# Design review: a minibinder for a Poribacteria STAS domain-containing protein

The target was a STAS domain-containing protein from Poribacteria bacterium.

Target sequence: MISSIALGGTYTVKITVCKKEEIVIFRLKGRVISPSTKKILETVEETLTRHASSPRLVFDFREVTRIDGAGLGMLMKIYTKILPCGGKIAVININKHIRNVIVRTRLIAVLKCFKSESDAVAALLQCS

Starting binder: MSVSVEIKIIKDEDGKYGVRNIIEIGDKVEESPAFLDFEDEEDVKEFAELLKPILSPHYKREAANQ

Predicted starting complex, target first:
């Protein structure tokens, strides 16, 4: 279920939720900056209340036009929420600049980056 | 071996906010050269609060593995 406002107007971000096997994929479209990061976080939190323990989440940034530090902060909040449940998070299609920031901040240890959805899904299915 | 993680909030010449990690392991100090583009001070403060508890266990495990 997508909880972004759908009034036929202009959105800064759209969120599509897909499930493949036991993996929940969030496909993001638009700008992942404040305040859209709050809407994304709310959508993820609602999804988590409806799904199994030990969630495995993939965030697809292919159609994301902009992401900043608030976007990374959002991913960190999600990680801290799912960590007690043994959850895992992966990101795909993130640009080289943001990937370098993830590496430099040492967040690569918790935010796994993959080139493709199939690679991320395979990796998260094998981690249990 | 003691491990300390501090997160400095910095503001650049363009008025954007970022963070710099300062990690102390024993008598060695390491600074992370990572800057993140935050336009809102509240966002960078929240980011820093989240980062510290994520990084501290990681560096404590690295120190124990020396």
């Amino acid at each position: 279920m997508i909880s972004s406002i759908a009034l036929g107007g202009t959105y800064t971000v759209k969120i599509t939720v897909c499930k493949k096997e036991e993996i929940v994929i969030f496909r993001l479209k638009g700008r992942v900056i404040s305040p859209s990061t709050k809407k994304i976080l709310e959508t993820v939190e609602e999804t988590l209340t409806r799904h199994a323990s030990s969630p495995r989440l993939v965030f697809d940034f292919r159609e994301v036009t902009r992401i900043d530090g608030a976007g990374l902060g959002m991913l960190m909040k999600i990680y801290t929420k799912i960590l007690p449940c043994g959850g895992k998070i992966a990101v795909i299609n993130i640009n080289k600049h943001i990937r370098n920031v993830i590496v430099r901040t040492r967040l690569i240890a918790v935010l796994k980056c993959f080139k493709s959805e199939s690679d991320a899904v395979a990796a998260l299915l094998q981690c249990s | 071996m003691s491990v300390s993680v501090e997160i400095k909030i910095i503001k650049d010449e363009d008025g954007k906010y970022g963070v710099r990690n300062i990690i102390e392991i024993g008598d060695k100090v390491e600074e992370s050269p990572a800057f993140l583009d935050f336009e809102d001070e509240e966002d960078v403060k929240e980011f820093a609060e989240l980062l510290k508890p994520i990084l501290s266990p990681h560096y404590k495990r690295e120190a124990a593995n020396q």

All structures and outcomes here came from computed predictions, and none was measured.

## 1. K8E, D40S, V44A

The K8E/D40S/V44A variant was predicted to bind about as well as the starting design, which was retained. None of these positions touched the target consistently, before or after. Elsewhere, binder Glu30 lost its salt bridge to target Arg106 and binder Ile54 left target Thr80, at no evident cost.

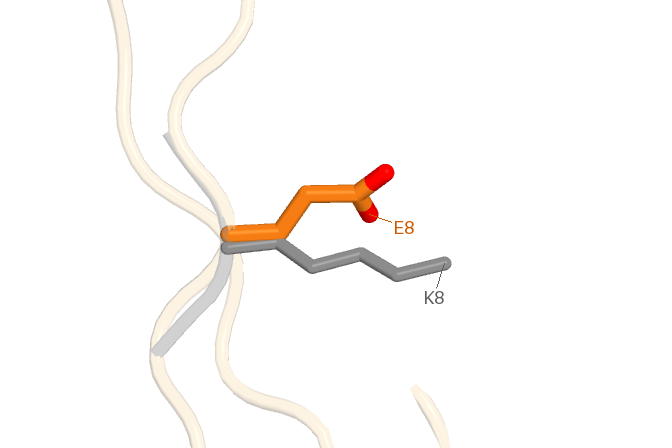
K8E, with no target residue near enough to draw; close-ups show the old side chain in gray, the new in orange and target residues in blue. Throughout, dashed lines are the polar contacts of just the one model drawn; some don't hold up in repeat predictions, and the text doesn't count them.

## 2. K16F, E30P, F38Q

The predicted effect of K16F, E30P and F38Q on binding was neutral, so the starting design stayed. Position 16 remained outside the interface. Proline removed the charge at 30, but binder Glu31 took over the salt bridge to target Arg106, perhaps compensating. Position 38 traded packing on target Gly69 for a hydrogen bond to target Asp68.

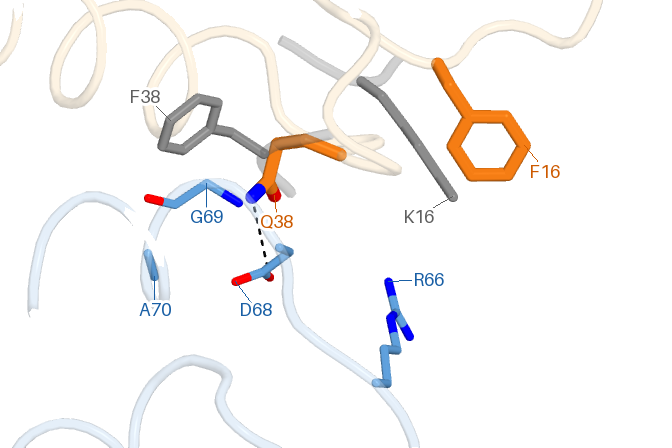
F38Q and K16F, with target Arg66, Asp68, Gly69 and Ala70.

## 3. L36Y, D37V, L55H

The L36Y/D37V/L55H variant was expected to bind less strongly and was dropped. Binder Asp37 had made a backbone hydrogen bond with target Gly69, Leu55 had rested against target Arg106, and Leu36 had lacked a regular partner. The candidate could not be placed reliably on the target, so its contacts offered no explanation.

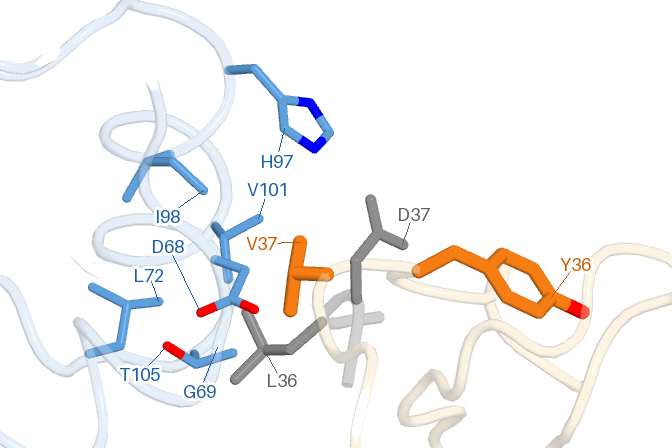
D37V and L36Y, with target residues including Asp68, Gly69, Leu72 and Val101.

## 4. A34F, E39D, L50M

The A34F/E39D/L50M variant bound about equally in the prediction and was not adopted. Binder Ala34 had grazed target Arg104, whereas neither Phe34 nor either acid at 39 made a lasting contact. In the binder's helix, flexible Met50 kept leucine's contact with target Lys77 and also reached Gly73 and Met76. Broader contact did not make a better candidate.

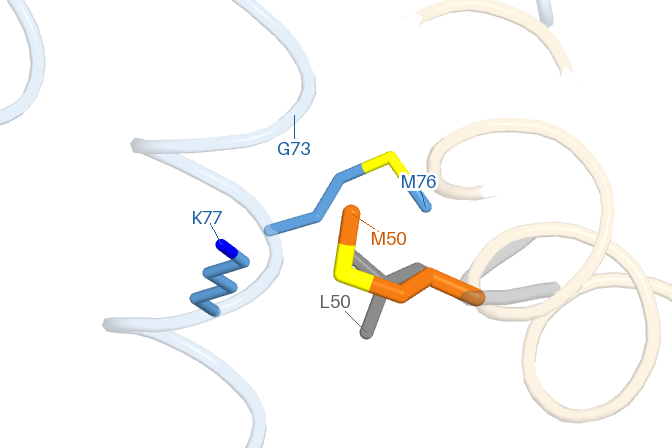
L50M, with target Gly73, Met76 and Lys77.

## 5. P33S

The computed effect of P33S on binding was strongly favorable, and this candidate became the best design so far. Pro33, in a binder loop, had no consistent partner, while Ser33 hydrogen-bonded through its backbone to target Arg104. Nearby, binder Ala34 settled on target Val101, and binder Leu36 on target Asp68 and Gly69, although Ile54 and Tyr59 each lost some packing. Removing proline's ring plausibly freed the loop to fit the target.

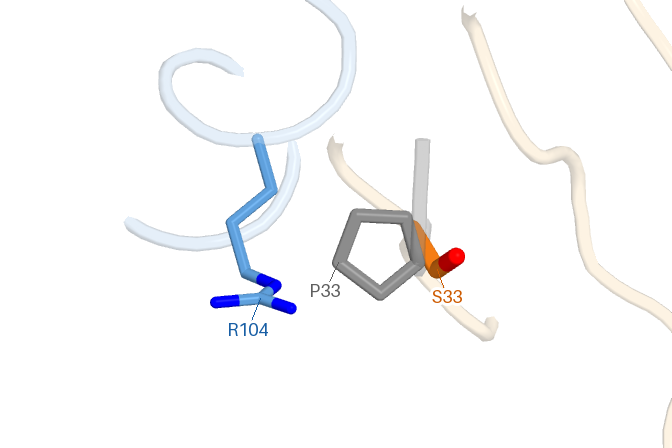
P33S, with target Arg104.

## 6. K11Q, N21P, E30D

The K11Q/N21P/E30D variant was predicted to bind more strongly, and all three replacements were carried forward. Position 11 stayed clear of the target. On the binder's second strand, Asn21 had hydrogen-bonded to target Arg106 and the Arg104 backbone; Pro21 instead lay against target Thr105. The shorter Asp30 preserved the salt bridge to Arg106, and binder Ala34 moved from target Val101 to Arg104. The gain could not be assigned to one replacement.

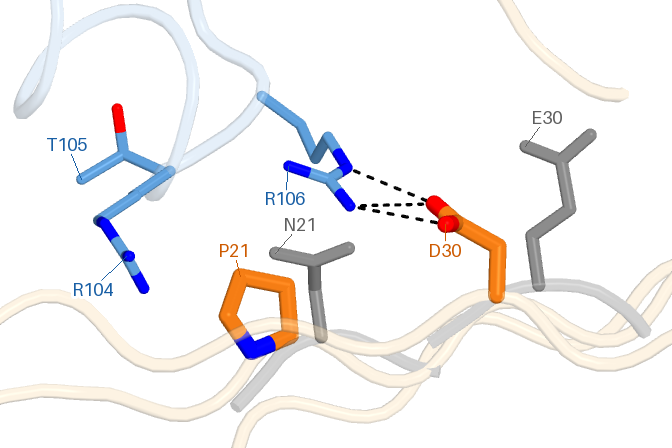
N21P and E30D, with target Arg104, Thr105 and Arg106.

## 7. S32G, I54V, Y59F

The S32G/I54V/Y59F variant was modelled as binding much worse and was rejected. Binder Ser32 had packed against target Arg104 and hydrogen-bonded to its backbone and to Arg106. Glycine, lacking a side chain, only brushed those arginines. Val54 kept isoleucine's contacts with target Met76, Tyr79 and Val110, while position 59 shifted from the edge of Arg106 onto target Ala109. Losing the serine was a plausible cause, though it was not tested alone here.

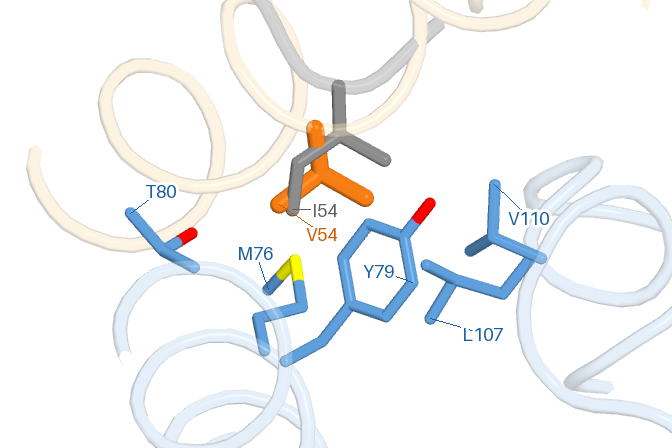
I54V, with target Met76, Tyr79, Thr80, Leu107 and Val110.

## 8. D30A, S33E, E46N

The predicted effect of D30A, S33E and E46N on binding was detrimental, and none was kept. Binder Glu33 retained the backbone hydrogen bond to target Arg104, which therefore did not require serine. Neutral Ala30 and Asn46, however, gave up the salt bridges to target Arg106 and Lys77, respectively. Weaker charge pairing may have contributed.

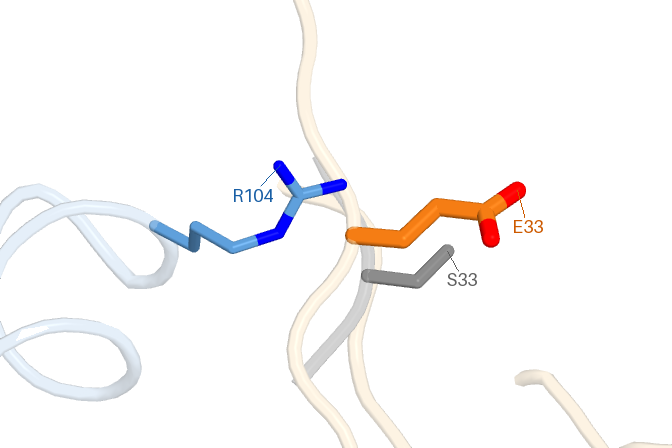
S33E, with target Arg104.

## 9. D30W, E46L, L51V

The D30W/E46L/L51V variant was expected to bind far less strongly and was discarded. The same salt bridges disappeared, with binder Trp30 only skimming target Arg106 and Leu46 finding no partner. In the binder's helix, the shorter Val51 held target Leu107 but lost Met76, as did binder Phe47. Thinner coverage of that hydrophobic patch may have compounded the loss of charge.

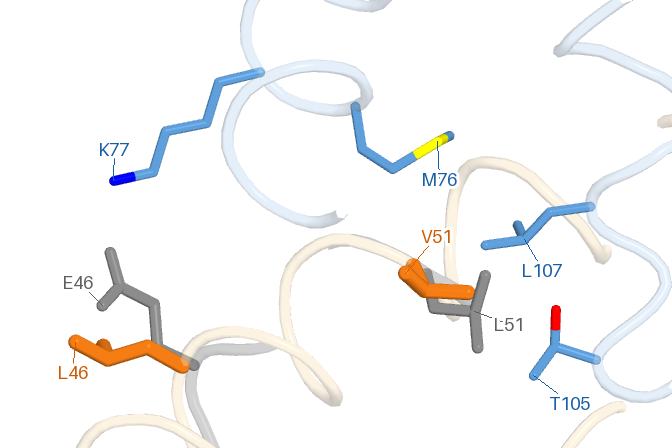
L51V and E46L, with target Met76, Lys77, Thr105 and Leu107.

## 10. F38I

The F38I variant bound far worse in the prediction, so phenylalanine stayed. Binder Phe38 had covered target Gly69 and Ala70, small residues that leave room for a ring to lie close to the helix. Isoleucine, branched next to its backbone, may have fitted poorly there or disturbed the binder's loop. No dependable complex emerged to confirm either idea.

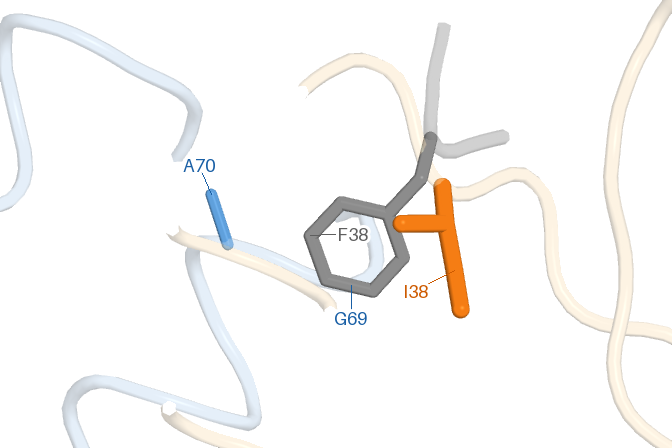
F38I laid onto the earlier design's pose, with target Gly69 and Ala70.

## 11. L50W

The computed effect of L50W on binding was strongly detrimental, and leucine was retained. Binder Leu50 had packed against target Met76 and Lys77, but tryptophan touched only Lys77. Since methionine had been tolerated in candidate 4, the site appeared to accept an aliphatic chain more readily than a bulky, rigid ring system.

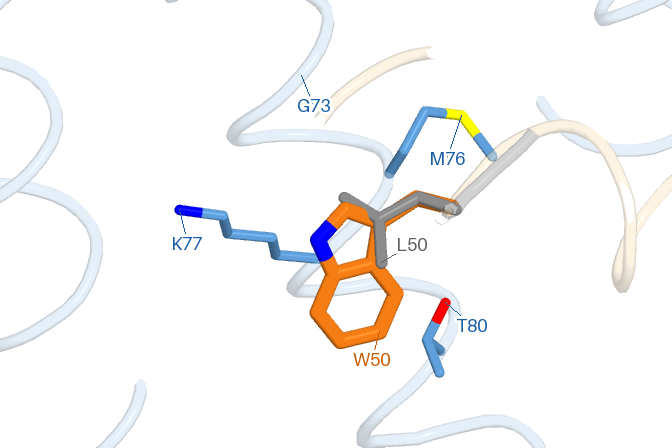
L50W, with target Gly73, Met76, Lys77 and Thr80.

## 12. D30Y, S33G, Y59F

The D30Y/S33G/Y59F variant was predicted to bind much less strongly and was set aside. Binder Tyr30 could not form the salt bridge to target Arg106, and Gly33 lost the backbone hydrogen bond to target Arg104, perhaps through added flexibility. Binder Lys16 also came near the like-charged target Arg66. Phe59 packed on Arg106 more fully than tyrosine had, without rescuing the candidate.

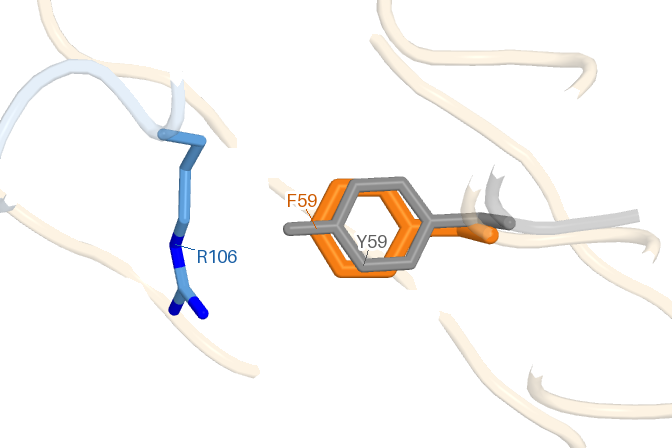
Y59F, with target Arg106.

## 13. L51H, P53R, I54V

The L51H/P53R/I54V variant was modelled as binding better and became the best design so far. Binder His51 kept leucine's packing on target Met76 and Leu107, reached target Thr105 and hydrogen-bonded to its backbone. Histidine's polar ring can serve both roles, making it a likely, though unproven, contributor.

Position 53 remained out of contact, and Val54 kept isoleucine's partners. Binder Ile23 gained packing on target Arg106. The salt bridge from binder Glu46 to target Lys77 vanished, suggesting that it was dispensable.

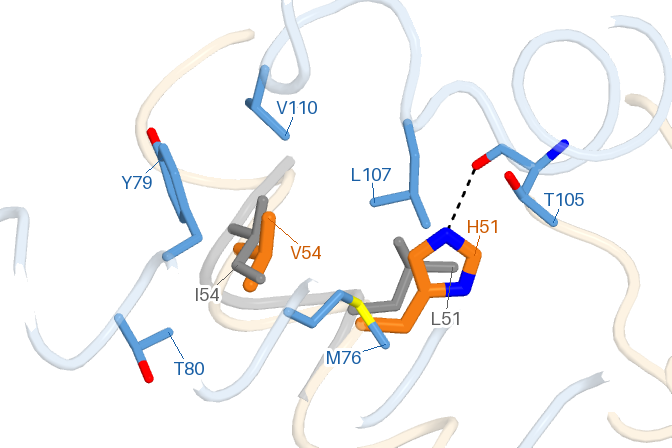
I54V and L51H, with target Met76, Tyr79, Thr80, Thr105, Leu107 and Val110.

## 14. E31T, A34Y, L55F

The predicted effect of E31T, A34Y and L55F on binding was strongly detrimental, and they were dropped. Binder Thr31 lost glutamate's marginal contact with target Arg106. The aromatics extended their positions' reach, Tyr34 from target Arg104 to Thr105 and Phe55 from target Arg106 to Leu107. Meanwhile, binder Pro21 left Thr105 and binder Ser32 lost its hold on Arg104. The added bulk may have displaced these neighbors.

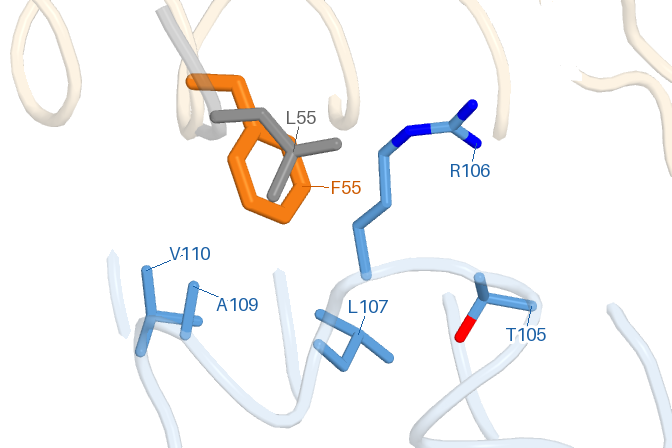
L55F, with target Thr105, Arg106, Leu107, Ala109 and Val110.

## 15. P21S, F38M, E39K

The P21S/F38M/E39K variant was expected to bind about as strongly and was not carried forward. Binder Ser21 had only a light contact with target Thr105, where proline had packed, and position 39 still had no partner. Met38 kept target Gly69 but lost Ala70. Like glutamine in candidate 2, methionine is unbranched near the backbone, which may explain why both seemed acceptable where isoleucine did not.

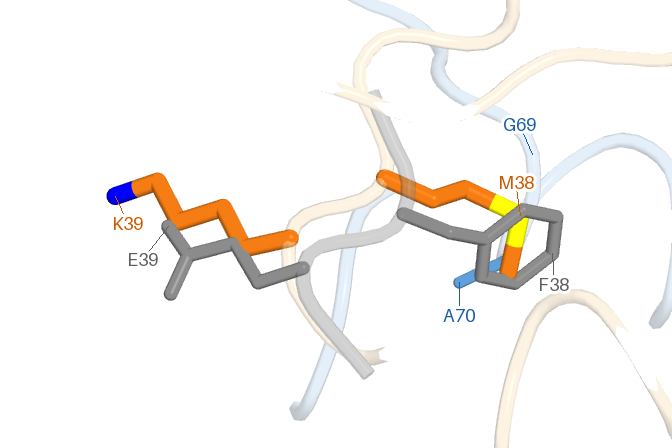
F38M and E39K, with target Gly69 and Ala70.

## 16. S32N

The S32N variant bound worse in the prediction, so serine stayed. Binder Asn32 still packed against and hydrogen-bonded to target Arg104, but serine's bond to that residue's backbone was gone. Binder Ala34 also left Arg104, and the backbone bond with target Gly69 passed from binder Leu36 to Asp37. The longer side chain apparently shifted the loop. Together with the glycine candidate, this suggested a preference for a short hydroxyl side chain.

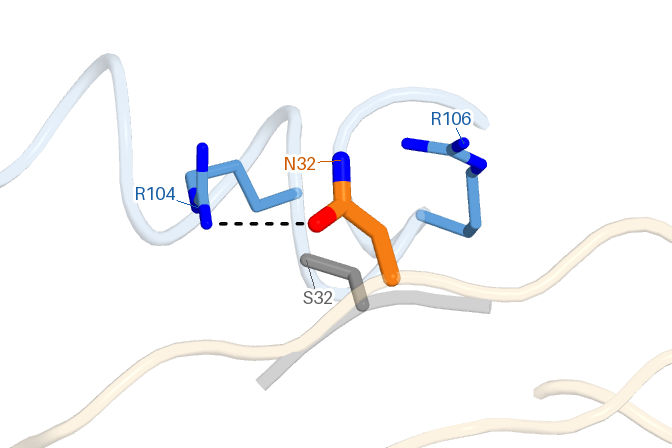
S32N, with target Arg104 and Arg106.

## 17. H51F

The computed effect of H51F on binding was detrimental, and histidine was kept. Binder Phe51 still touched target Thr105 and Leu107, but lost Met76 and could not hydrogen-bond to the Thr105 backbone. Binder Ser32 and Ala34 also lost packing on target Arg104, although the Glu46 salt bridge returned. This single replacement supported a role for histidine's polarity and fit beyond simply supplying a ring.

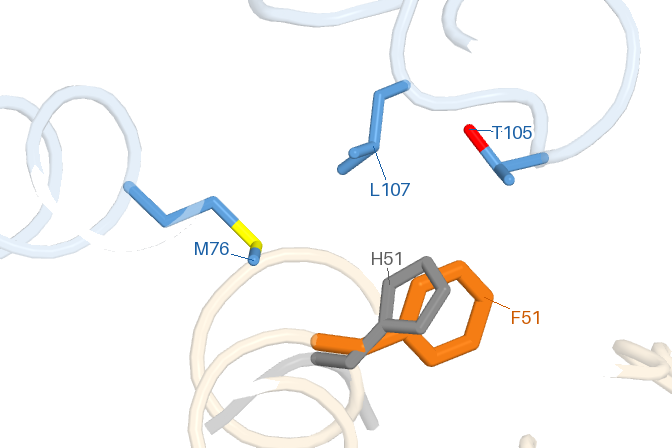
H51F, with target Met76, Thr105 and Leu107.

## 18. S33A, L36I, F47V

The S33A/L36I/F47V variant was predicted to bind far less strongly and was rejected. Binder Ala33 lost the backbone hydrogen bond to target Arg104, and Ile36 lost both packing and backbone bonding with target Gly69. Binder Phe47 had spanned target Gly69, Leu72, Gly73 and Met76, while the smaller valine reached only Gly73. New packing by binder Phe35 evidently did not offset these combined losses.

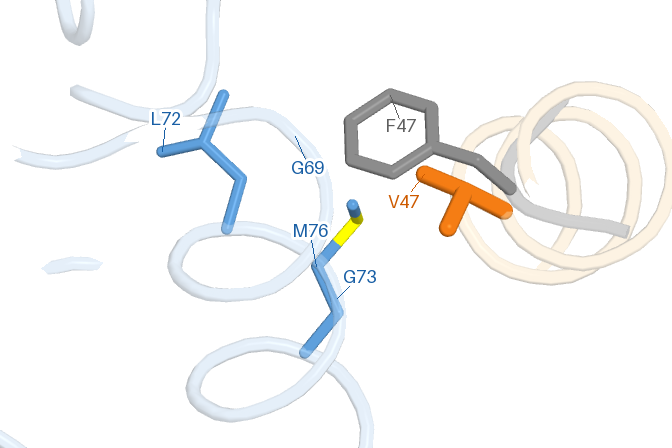
F47V, with target Gly69, Leu72, Gly73 and Met76.

## The resulting design and the target's preferences

Candidate 13 was the best overall, combining K11Q, N21P, E30D, P33S, L51H, P53R and I54V. It had a confidently modelled interface and was predicted to bind far better than the starting design.

Final binder: MSVSVEIKIIQDEDGKYGVRPIIEIGDKVDESSAFLDFEDEEDVKEFAELHKRVLSPHYKREAANQ

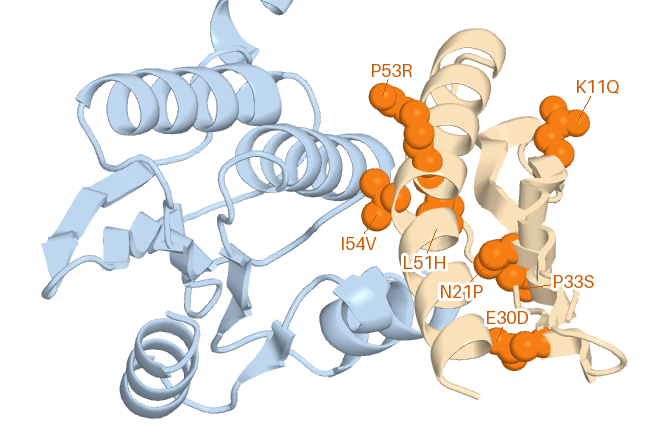
The final complex, with the target in pale blue, the binder in pale orange and side chains that differ from the start as orange spheres.

Against the target's helical surface, the predictions favored broad hydrophobic coverage. Binder Phe47 covered the stretch from target Gly69 to Met76, while binder Leu50 and Val54 also met Met76. Leucine or methionine suited position 50, and isoleucine or valine suited 54. Binder Leu36 and Phe38 lay over target Gly69, with Asp37 paired to target Arg66, and binder His58 rested on target Ala109 and Val110.

Around target Arg104, Thr105 and Arg106, the predictions favored compact polar residues: serines at binder positions 32 and 33, an acid at 30, and histidine at 51 to combine packing with a hydrogen bond to the target's backbone. Binder Pro21, Ile23, Ala34 and Leu55 supplied the surrounding packing.

The clearest replacements to avoid, each disfavored in isolation, were proline at 33, asparagine at 32, isoleucine at 38, tryptophan at 50 and phenylalanine at 51. With less certainty, the predictions also argued against glycine at 32 or 33, shrinking Phe47, and removing the acid at 30 without another to pair with target Arg106.